# Side-chain changes in a minibinder against a bacterial prolyl isomerase

Our target is a bacterial peptidyl-prolyl cis-trans isomerase.

Here is its sequence: MARYNKPPEMIIDPEKKYTATIETDKGNIVLELFAEAAPKTVNNFVFLAREGFYNGVTFHRVIENFVIQGGDPTGTGRGGPGYTFEDETRGNPHRHETGSLSMANAGPNTNGSQFFICHSPQPHLDGRHTVFGKVVDGMDVVYQIEQGDVMNRVTITEA

And here is the starting minibinder: SMNIKEAIKEIKKLIKKLEKQKKYDPKIIKKLAKKFVLLANEYSKIVLGKPSKDPKKELKNIINSFNDDAFNMIKLGMIHMLEVQLKKLKELQ

In silico complex, binder last:
């Protein structure tokens, strides 16, 4: 449900490497986060993960050969953290490729908590959604995720 | 079962219908999603030699995924997937 009323302060160092692990009953999805290219977006994801916001949240939208999408604690596709923030697409060199981690939105500058992982390249989304990471391990798990599957825990590792 | 030429024609027609649909309308989206899943099944038969794994489940997931907020993202994703299928079928022709 809505738990906050403004975006978090910057808590990450964009020059550090951040890795996220999404734990599911089907295995782990390990993600490199692009803190330099999308610092506000990575900061938001790290903040929410460390708050436990994603723990127990489902992948509420899964479409074969397209994406798995989650990060809405209501499971409806209409929920978020209680705030929105701007896109980080300008100057971001990352494109929607297989395993790309990107923000879902309802139009320009409406990022909240929802994100998706691409099953395959989605070049029509480039410039419309902030790519802020990629799968570095567990792409086989991504392909096995079904609608309603749960993120048991989302944890952050930094170097 | 469709041949390659028929599948190409139907995919092009569906792309045009999706491009013309500017707003979420559940009745129209249900019809377009049914056609999309049918064509994905025909594509699988032609290209992979077997039907789609679970067309009924895919249809439910697509229909349940649409709302006003997700409309453009999902529509553009469907168009992209159809364009990939179209390219592959043209290569086999």

None of the binders we discuss has been made or tested, so every structure and every effect on binding is a prediction.

## 1. N61F+D69L

Against the target, N61F+D69L is predicted to make a far worse binder. In the starting design, N61 on the binder's third helix just grazes target V62 and Q147, while D69 on the fourth rests against target A106. Both polar side chains become hydrophobic, and the candidate cannot be placed reliably on the target, so we cannot say which change does the harm. The start remains our working design.

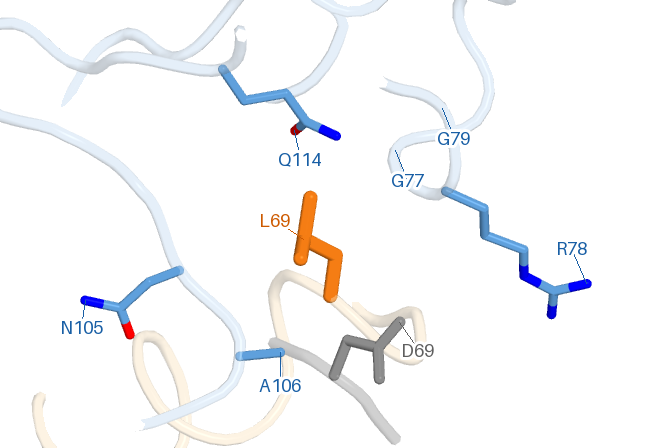
Here is D69L, with the old side chain in gray, the new one in orange, and target residues including R78, N105 and A106 in blue. These views use one predicted model apiece and draw its polar contacts as dashes; the text goes by what most predictions agree on, which may be fewer bonds.

## 2. H80V

Carrying H80V, the modelled complex appears less stable than the working design. Binder H80, on helix 4, hydrogen-bonds to the backbone of target P121 and lies against target P123 and H124. Valine's short side chain cannot make that bond, which is a plausible cause, although we have no trustworthy structure to inspect. We keep histidine.

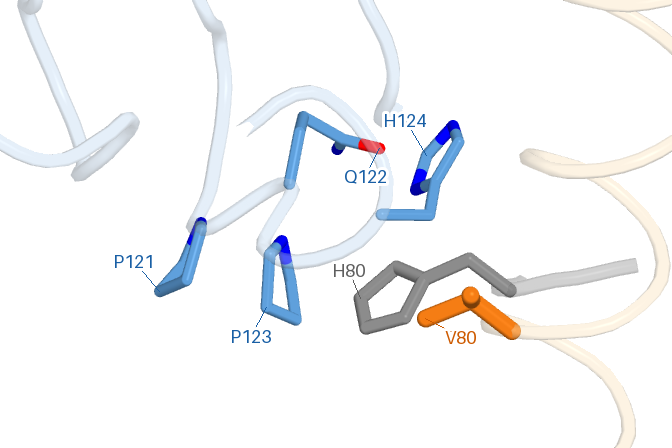
H80V is shown beside target P121, Q122, P123 and H124.

## 3. S65D

S65D is predicted to be strongly unfavorable for binding. Binder S65, on helix 3, nestles against target R61 and I63 and makes a backbone hydrogen bond to that arginine. You might expect an aspartate to suit an arginine neighbor, yet no convincing binding arrangement emerges. Perhaps the spot is too snug for a larger, charged group. Serine stays.

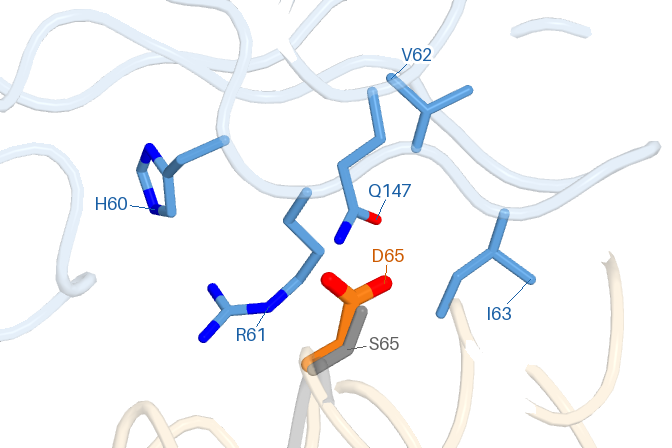
S65D is laid onto the earlier design's pose, near target R61, V62 and I63.

## 4. N64H+A70W

With N64H+A70W, we get a worse predicted binder. Binder N64, on helix 3, only brushes target Q147, and binder A70, on helix 4, only brushes target R61. A light contact need not mean there is room for a ring, so crowding is one possibility. But the candidate's placement is uncertain and the changes come together. Neither goes forward.

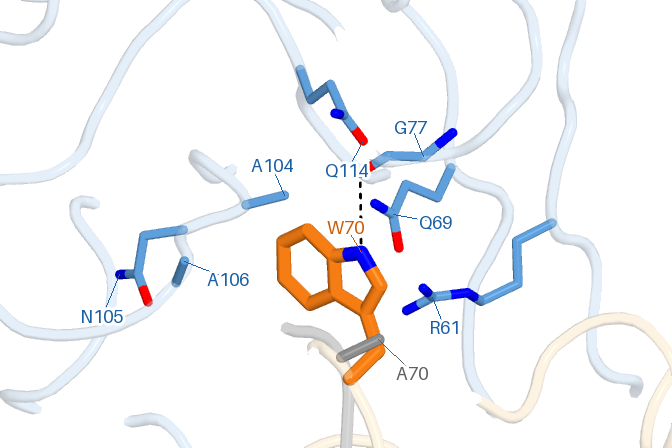
A70W appears among target residues including R61, Q69, A104 and Q114.

## 5. E58Q

With E58Q, the computed complex looks far more stable than the working design. Binder E58, on helix 3, holds its negative charge close to another, that of target E64. Glutamine has nearly the same shape without the charge, and it makes only glancing contact with that target glutamate. The gain therefore probably comes from removing a repulsion, which shows how a design can improve without adding a bond. E58Q enters the working design.

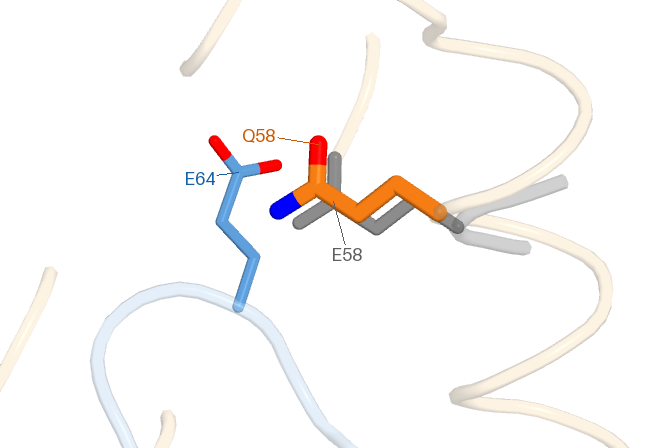
E58Q is shown opposite target E64.

## 6. A70T+G77A

The prediction for A70T+G77A is strongly unfavorable for binding. Binder T70 now leans on target R61. Binder A77, also on helix 4, meets target F66, where the glycine made a backbone hydrogen bond to target H124. But notice what happens elsewhere: binder D69 leaves target A106, and binder M73 leaves target F116 and L125. The added bulk may lift helix 4 out of its seat, though we cannot apportion the blame. We drop both changes.

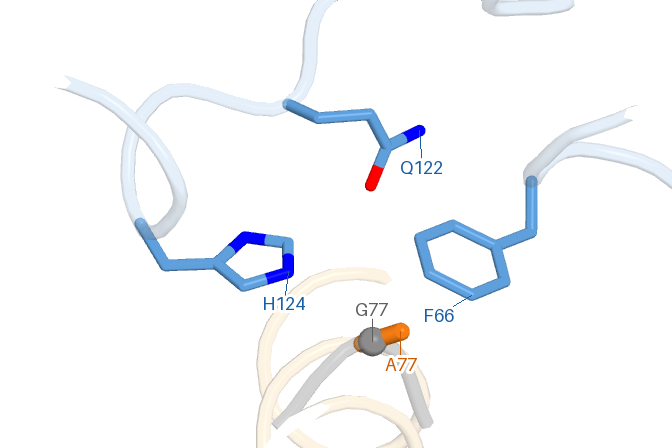
G77A is shown with target F66, Q122 and H124.

## 7. K57M

Against the target, K57M makes for a much worse binder in the prediction. Binder K57, on helix 3, forms a salt bridge with target E146. Methionine is similarly long and flexible, but it is uncharged and finds no lasting partner on the target. That suggests the positive charge is what counts here, and lysine stays.

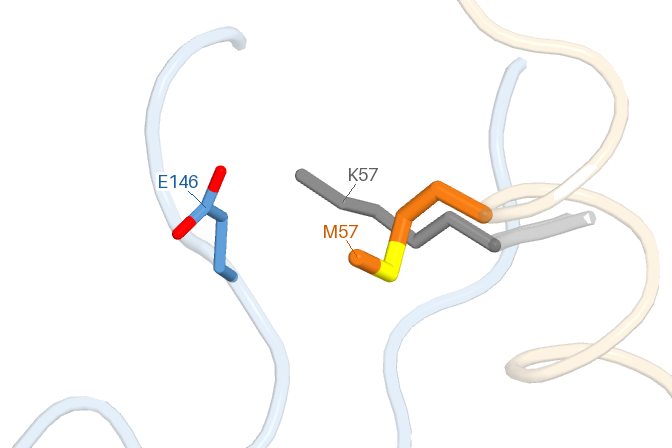
K57M appears next to target E146.

## 8. S65E

Carrying S65E, the modelled complex appears much less stable than the working design. Glutamate reaches farther than aspartate, but again the candidate finds no dependable position on the target. Neither acid substitutes for binder S65's close fit against target R61 and I63, and either size or charge could be the trouble. The working design is unchanged.

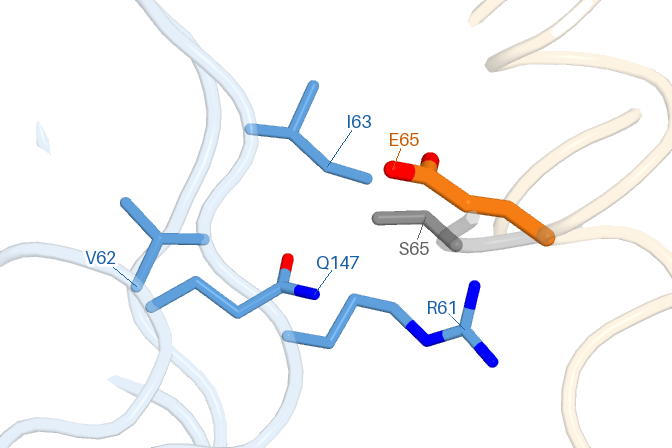
S65E is shown with target R61, V62, I63 and Q147.

## 9. S65T

S65T is computed to be highly unfavorable for binding. Threonine keeps the backbone hydrogen bond and the packing with target R61, but loses serine's contact with target I63. All we have added is a methyl group, with no charge. Taken with the two acids, this points to a tight limit on size at binder position 65, so we keep serine.

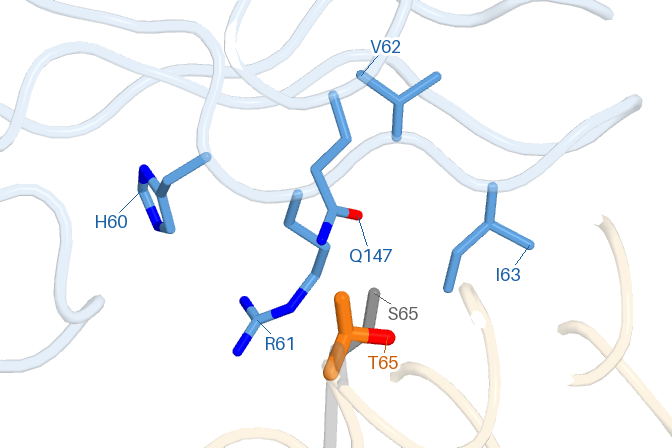
S65T sits among target residues including R61, V62 and I63.

## 10. N64E+L76G

N64E+L76G makes for a better predicted binder. Binder E64 now hydrogen-bonds to target Q147, which the shorter asparagine hardly reached. On helix 4, binder L76 lay against target H124, and glycine gives up most of that contact. The new bond may be the benefit, or losing the leucine may let the helix sit more comfortably. We cannot separate the two, and both join E58Q in the working design.

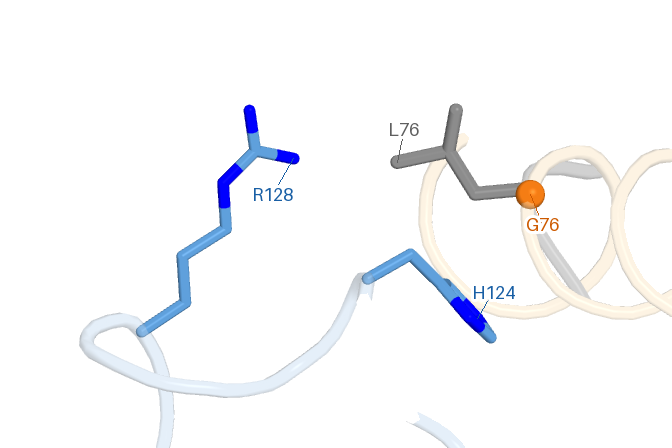
L76G is shown near target H124 and R128.

## 11. D69P+G76L

With D69P+G76L, the predicted complex looks far less stable than the working design. Leucine at binder position 76 regains its contact with target H124. Binder P69 only skims target N105 and A106, where aspartate rested against the latter, and binder N61 loses a hydrogen bond that it makes to target V62's backbone in the working design. Proline restricts the backbone and may shift helix 4, but the returning leucine could also contribute. We take neither.

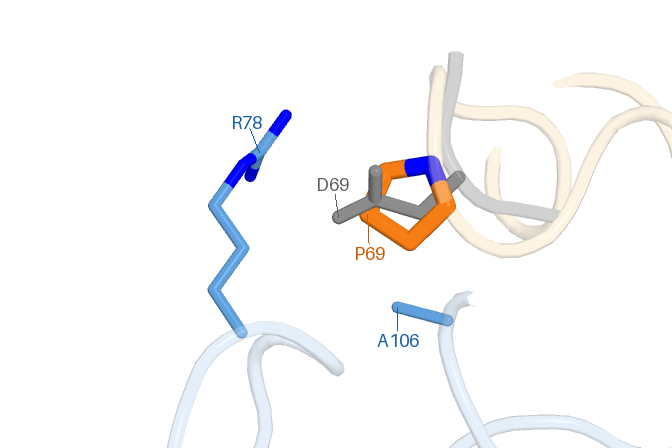
D69P appears beside target R78 and A106.

## 12. G77H+H80F

G77H+H80F is expected to be very unfavorable for binding. Binder H77 contacts target F66 and hydrogen-bonds to target Q122, replacing glycine's backbone bond to target H124. Binder F80 still lies against target P123 and H124, but its ring cannot hydrogen-bond to target P121. Binder M81 also loses target N65. The new contacts apparently fail to repay those losses, and both candidates that enlarge binder G77 have fared badly, though each carries a second change. We set this pair aside.

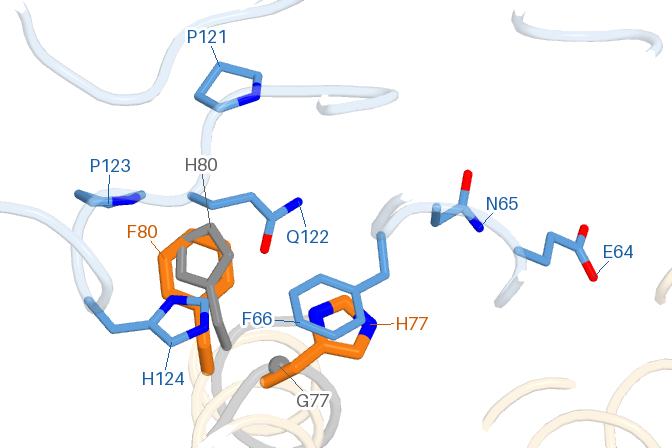
G77H and H80F are shown with target residues including F66, P121, Q122 and H124.

## 13. K57R+D69G

Against the target, K57R+D69G leaves predicted binding about unchanged. Binder R57 preserves the salt bridge with target E146, which fits our reading that charge matters there. Binder G69 retains only a faint touch on target N105 and A106, so the aspartate's packing seems dispensable, unless the two changes offset each other. With no clear gain, the working design stays as it is.

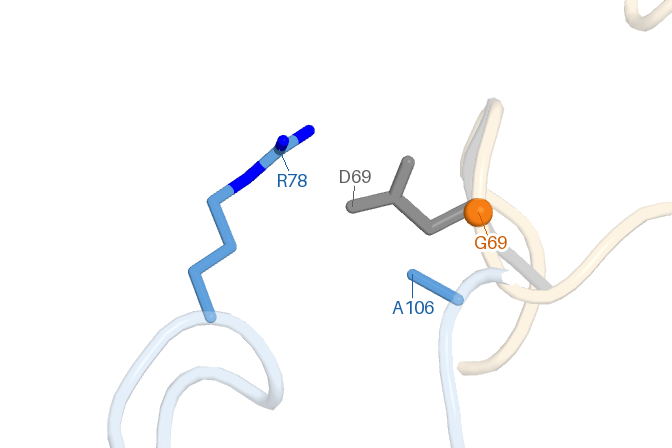
D69G is shown with target R78 and A106.

## 14. M73F

Carrying M73F, the modelled complex appears more stable than the working design. Binder M73, on helix 4, sits in a hydrophobic pocket formed by target F66, F116 and L125. Phenylalanine keeps those neighbors and also reaches target V67 and H129, so its broad, rigid ring probably fills the pocket better. Meanwhile, the backbone hydrogen bond to target H124 passes from binder G77 to binder G76. We carry M73F forward.

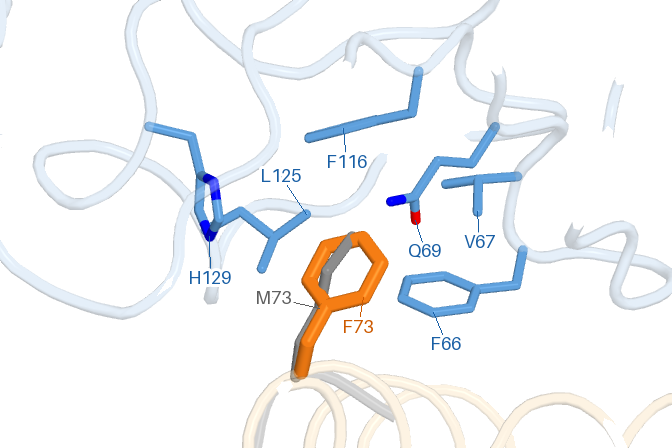
M73F appears among target residues including F66, V67, F116, L125 and H129.

## 15. N61K+F73M

N61K+F73M is predicted to be strongly unfavorable for binding. Binder N61 hydrogen-bonds to the backbone of target V62 and rests on target Q147, whereas lysine merely grazes that valine. Binder M73 gives up target H129, although it and binder G77 gain backbone bonds to target H124.

The losses also spread: binder K57 loses its salt bridge with target E146, binder E64 its bond to target Q147, and binder H80 its packing against target H124. Undoing M73F probably explains some of the drop, and the lysine may unsettle helix 3. We keep N61 and F73.

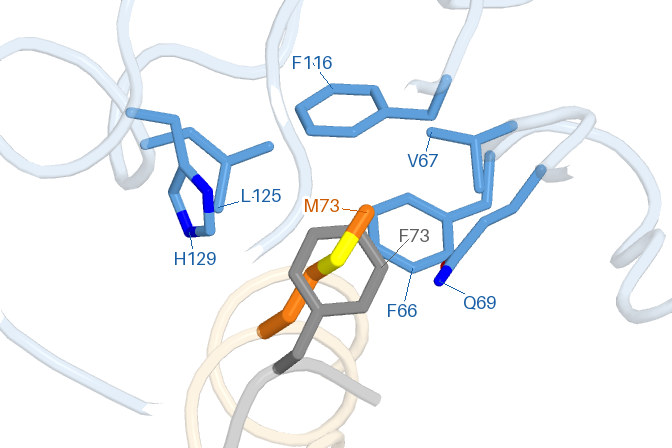
F73M is shown with target residues including F66, F116, L125 and H129.

## 16. H80A

Against the target, H80A makes for a worse computed binder. Alanine loses the hydrogen bond to target P121 and the close fit against target P123 and H124, leaving only light contact with target Q122 and H124. Binder I62 picks up target I63, apparently without making up the difference. Like valine, alanine lacks both histidine's ring and its polar nitrogens, which could explain both results. Histidine stays.

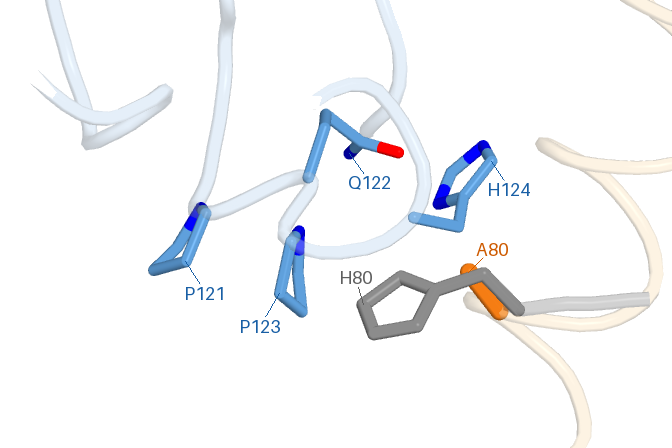
H80A appears beside target P121, Q122, P123 and H124.

## 17. N61M

With N61M, the modelled complex looks far less stable than the working design. Methionine still rests against target Q147, but the hydrogen bond to target V62's backbone is gone. Because binder position 61 changes alone here, we have good reason to infer that asparagine's amide supplies something packing cannot replace. We keep asparagine.

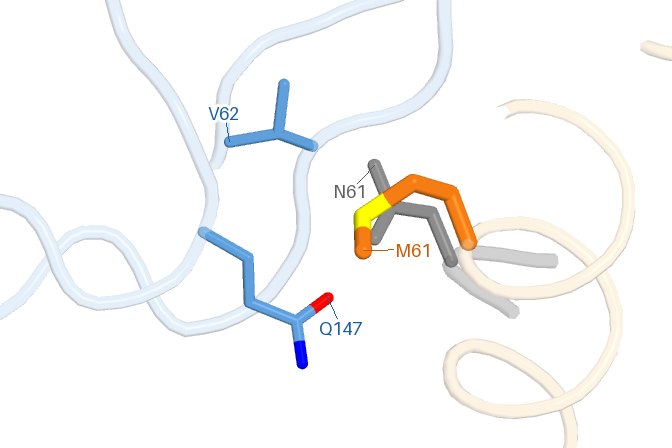
N61M is shown with target V62 and Q147.

## 18. N61L+G76N

N61L+G76N is unfavorable for predicted binding. Binder L61, like methionine, keeps target Q147 and forfeits the bond to target V62. Binder N76 only brushes target H124, losing glycine's backbone hydrogen bond. Either loss could matter, and the contacts do not explain why this pair costs less than N61M alone. Neither change is kept.

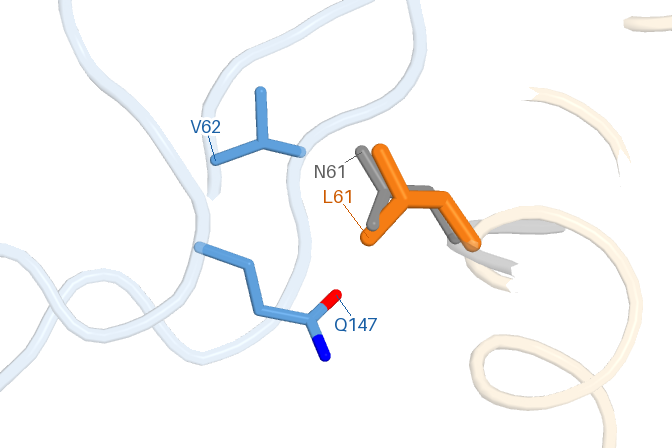
N61L appears next to target V62 and Q147.

## The design we end with, and what the target wants

The best design in this ranked series carries E58Q+N64E+M73F+L76G. It is predicted to bind far better than the start, and its interface is modelled with confidence.

Here is its sequence: SMNIKEAIKEIKKLIKKLEKQKKYDPKIIKKLAKKFVLLANEYSKIVLGKPSKDPKKQLKNIIESFNDDAFNFIKGGMIHMLEVQLKKLKELQ

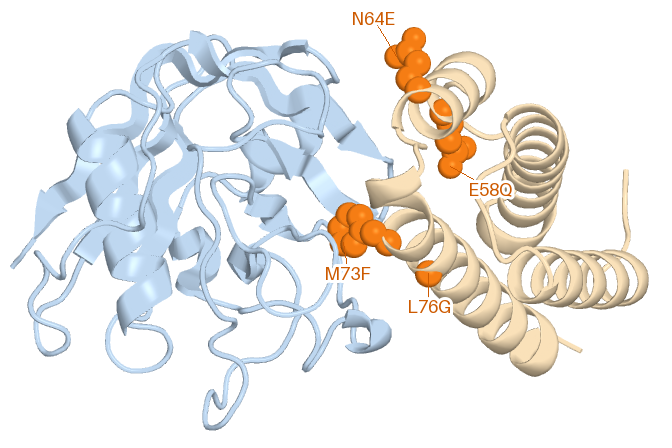
The whole final complex has the target in pale blue and the binder in pale orange, with side chains that differ from the start as orange spheres.

So what should you give this target? Along binder helix 3, the predictions favor well-matched polar side chains. Put a positive charge at position 57, lysine or probably arginine, for target E146. Use neutral glutamine at 58, avoiding an acid beside target E64. Keep asparagine at 61 for the backbone of target V62, since every candidate that replaces it does worse. Keep serine at 65 against target R61 and I63, where even threonine seems too large. Glutamate at binder position 64 reaches target Q147, though we see its benefit only together with L76G.

Along binder helix 4, the predictions favor phenylalanine at 73, in the pocket around target F66, F116 and L125, and histidine at 80, which both packs and hydrogen-bonds. They also lean toward glycine at 76 and 77 near target H124, and alanine at 70, although that evidence comes from paired changes. Binder D69 forms a salt bridge with target R78 in the final model, but an earlier candidate tolerates glycine there. Binder I74 lies against target R61 and I63, and binder M81 against target N65 and F66, with neither position varied.

In short, the predictions favor adding bulk in the hydrophobic pocket, staying small where the helices pass close to the target, and avoiding hydrophobic replacements for the polar side chains at binder positions 57, 61 and 80.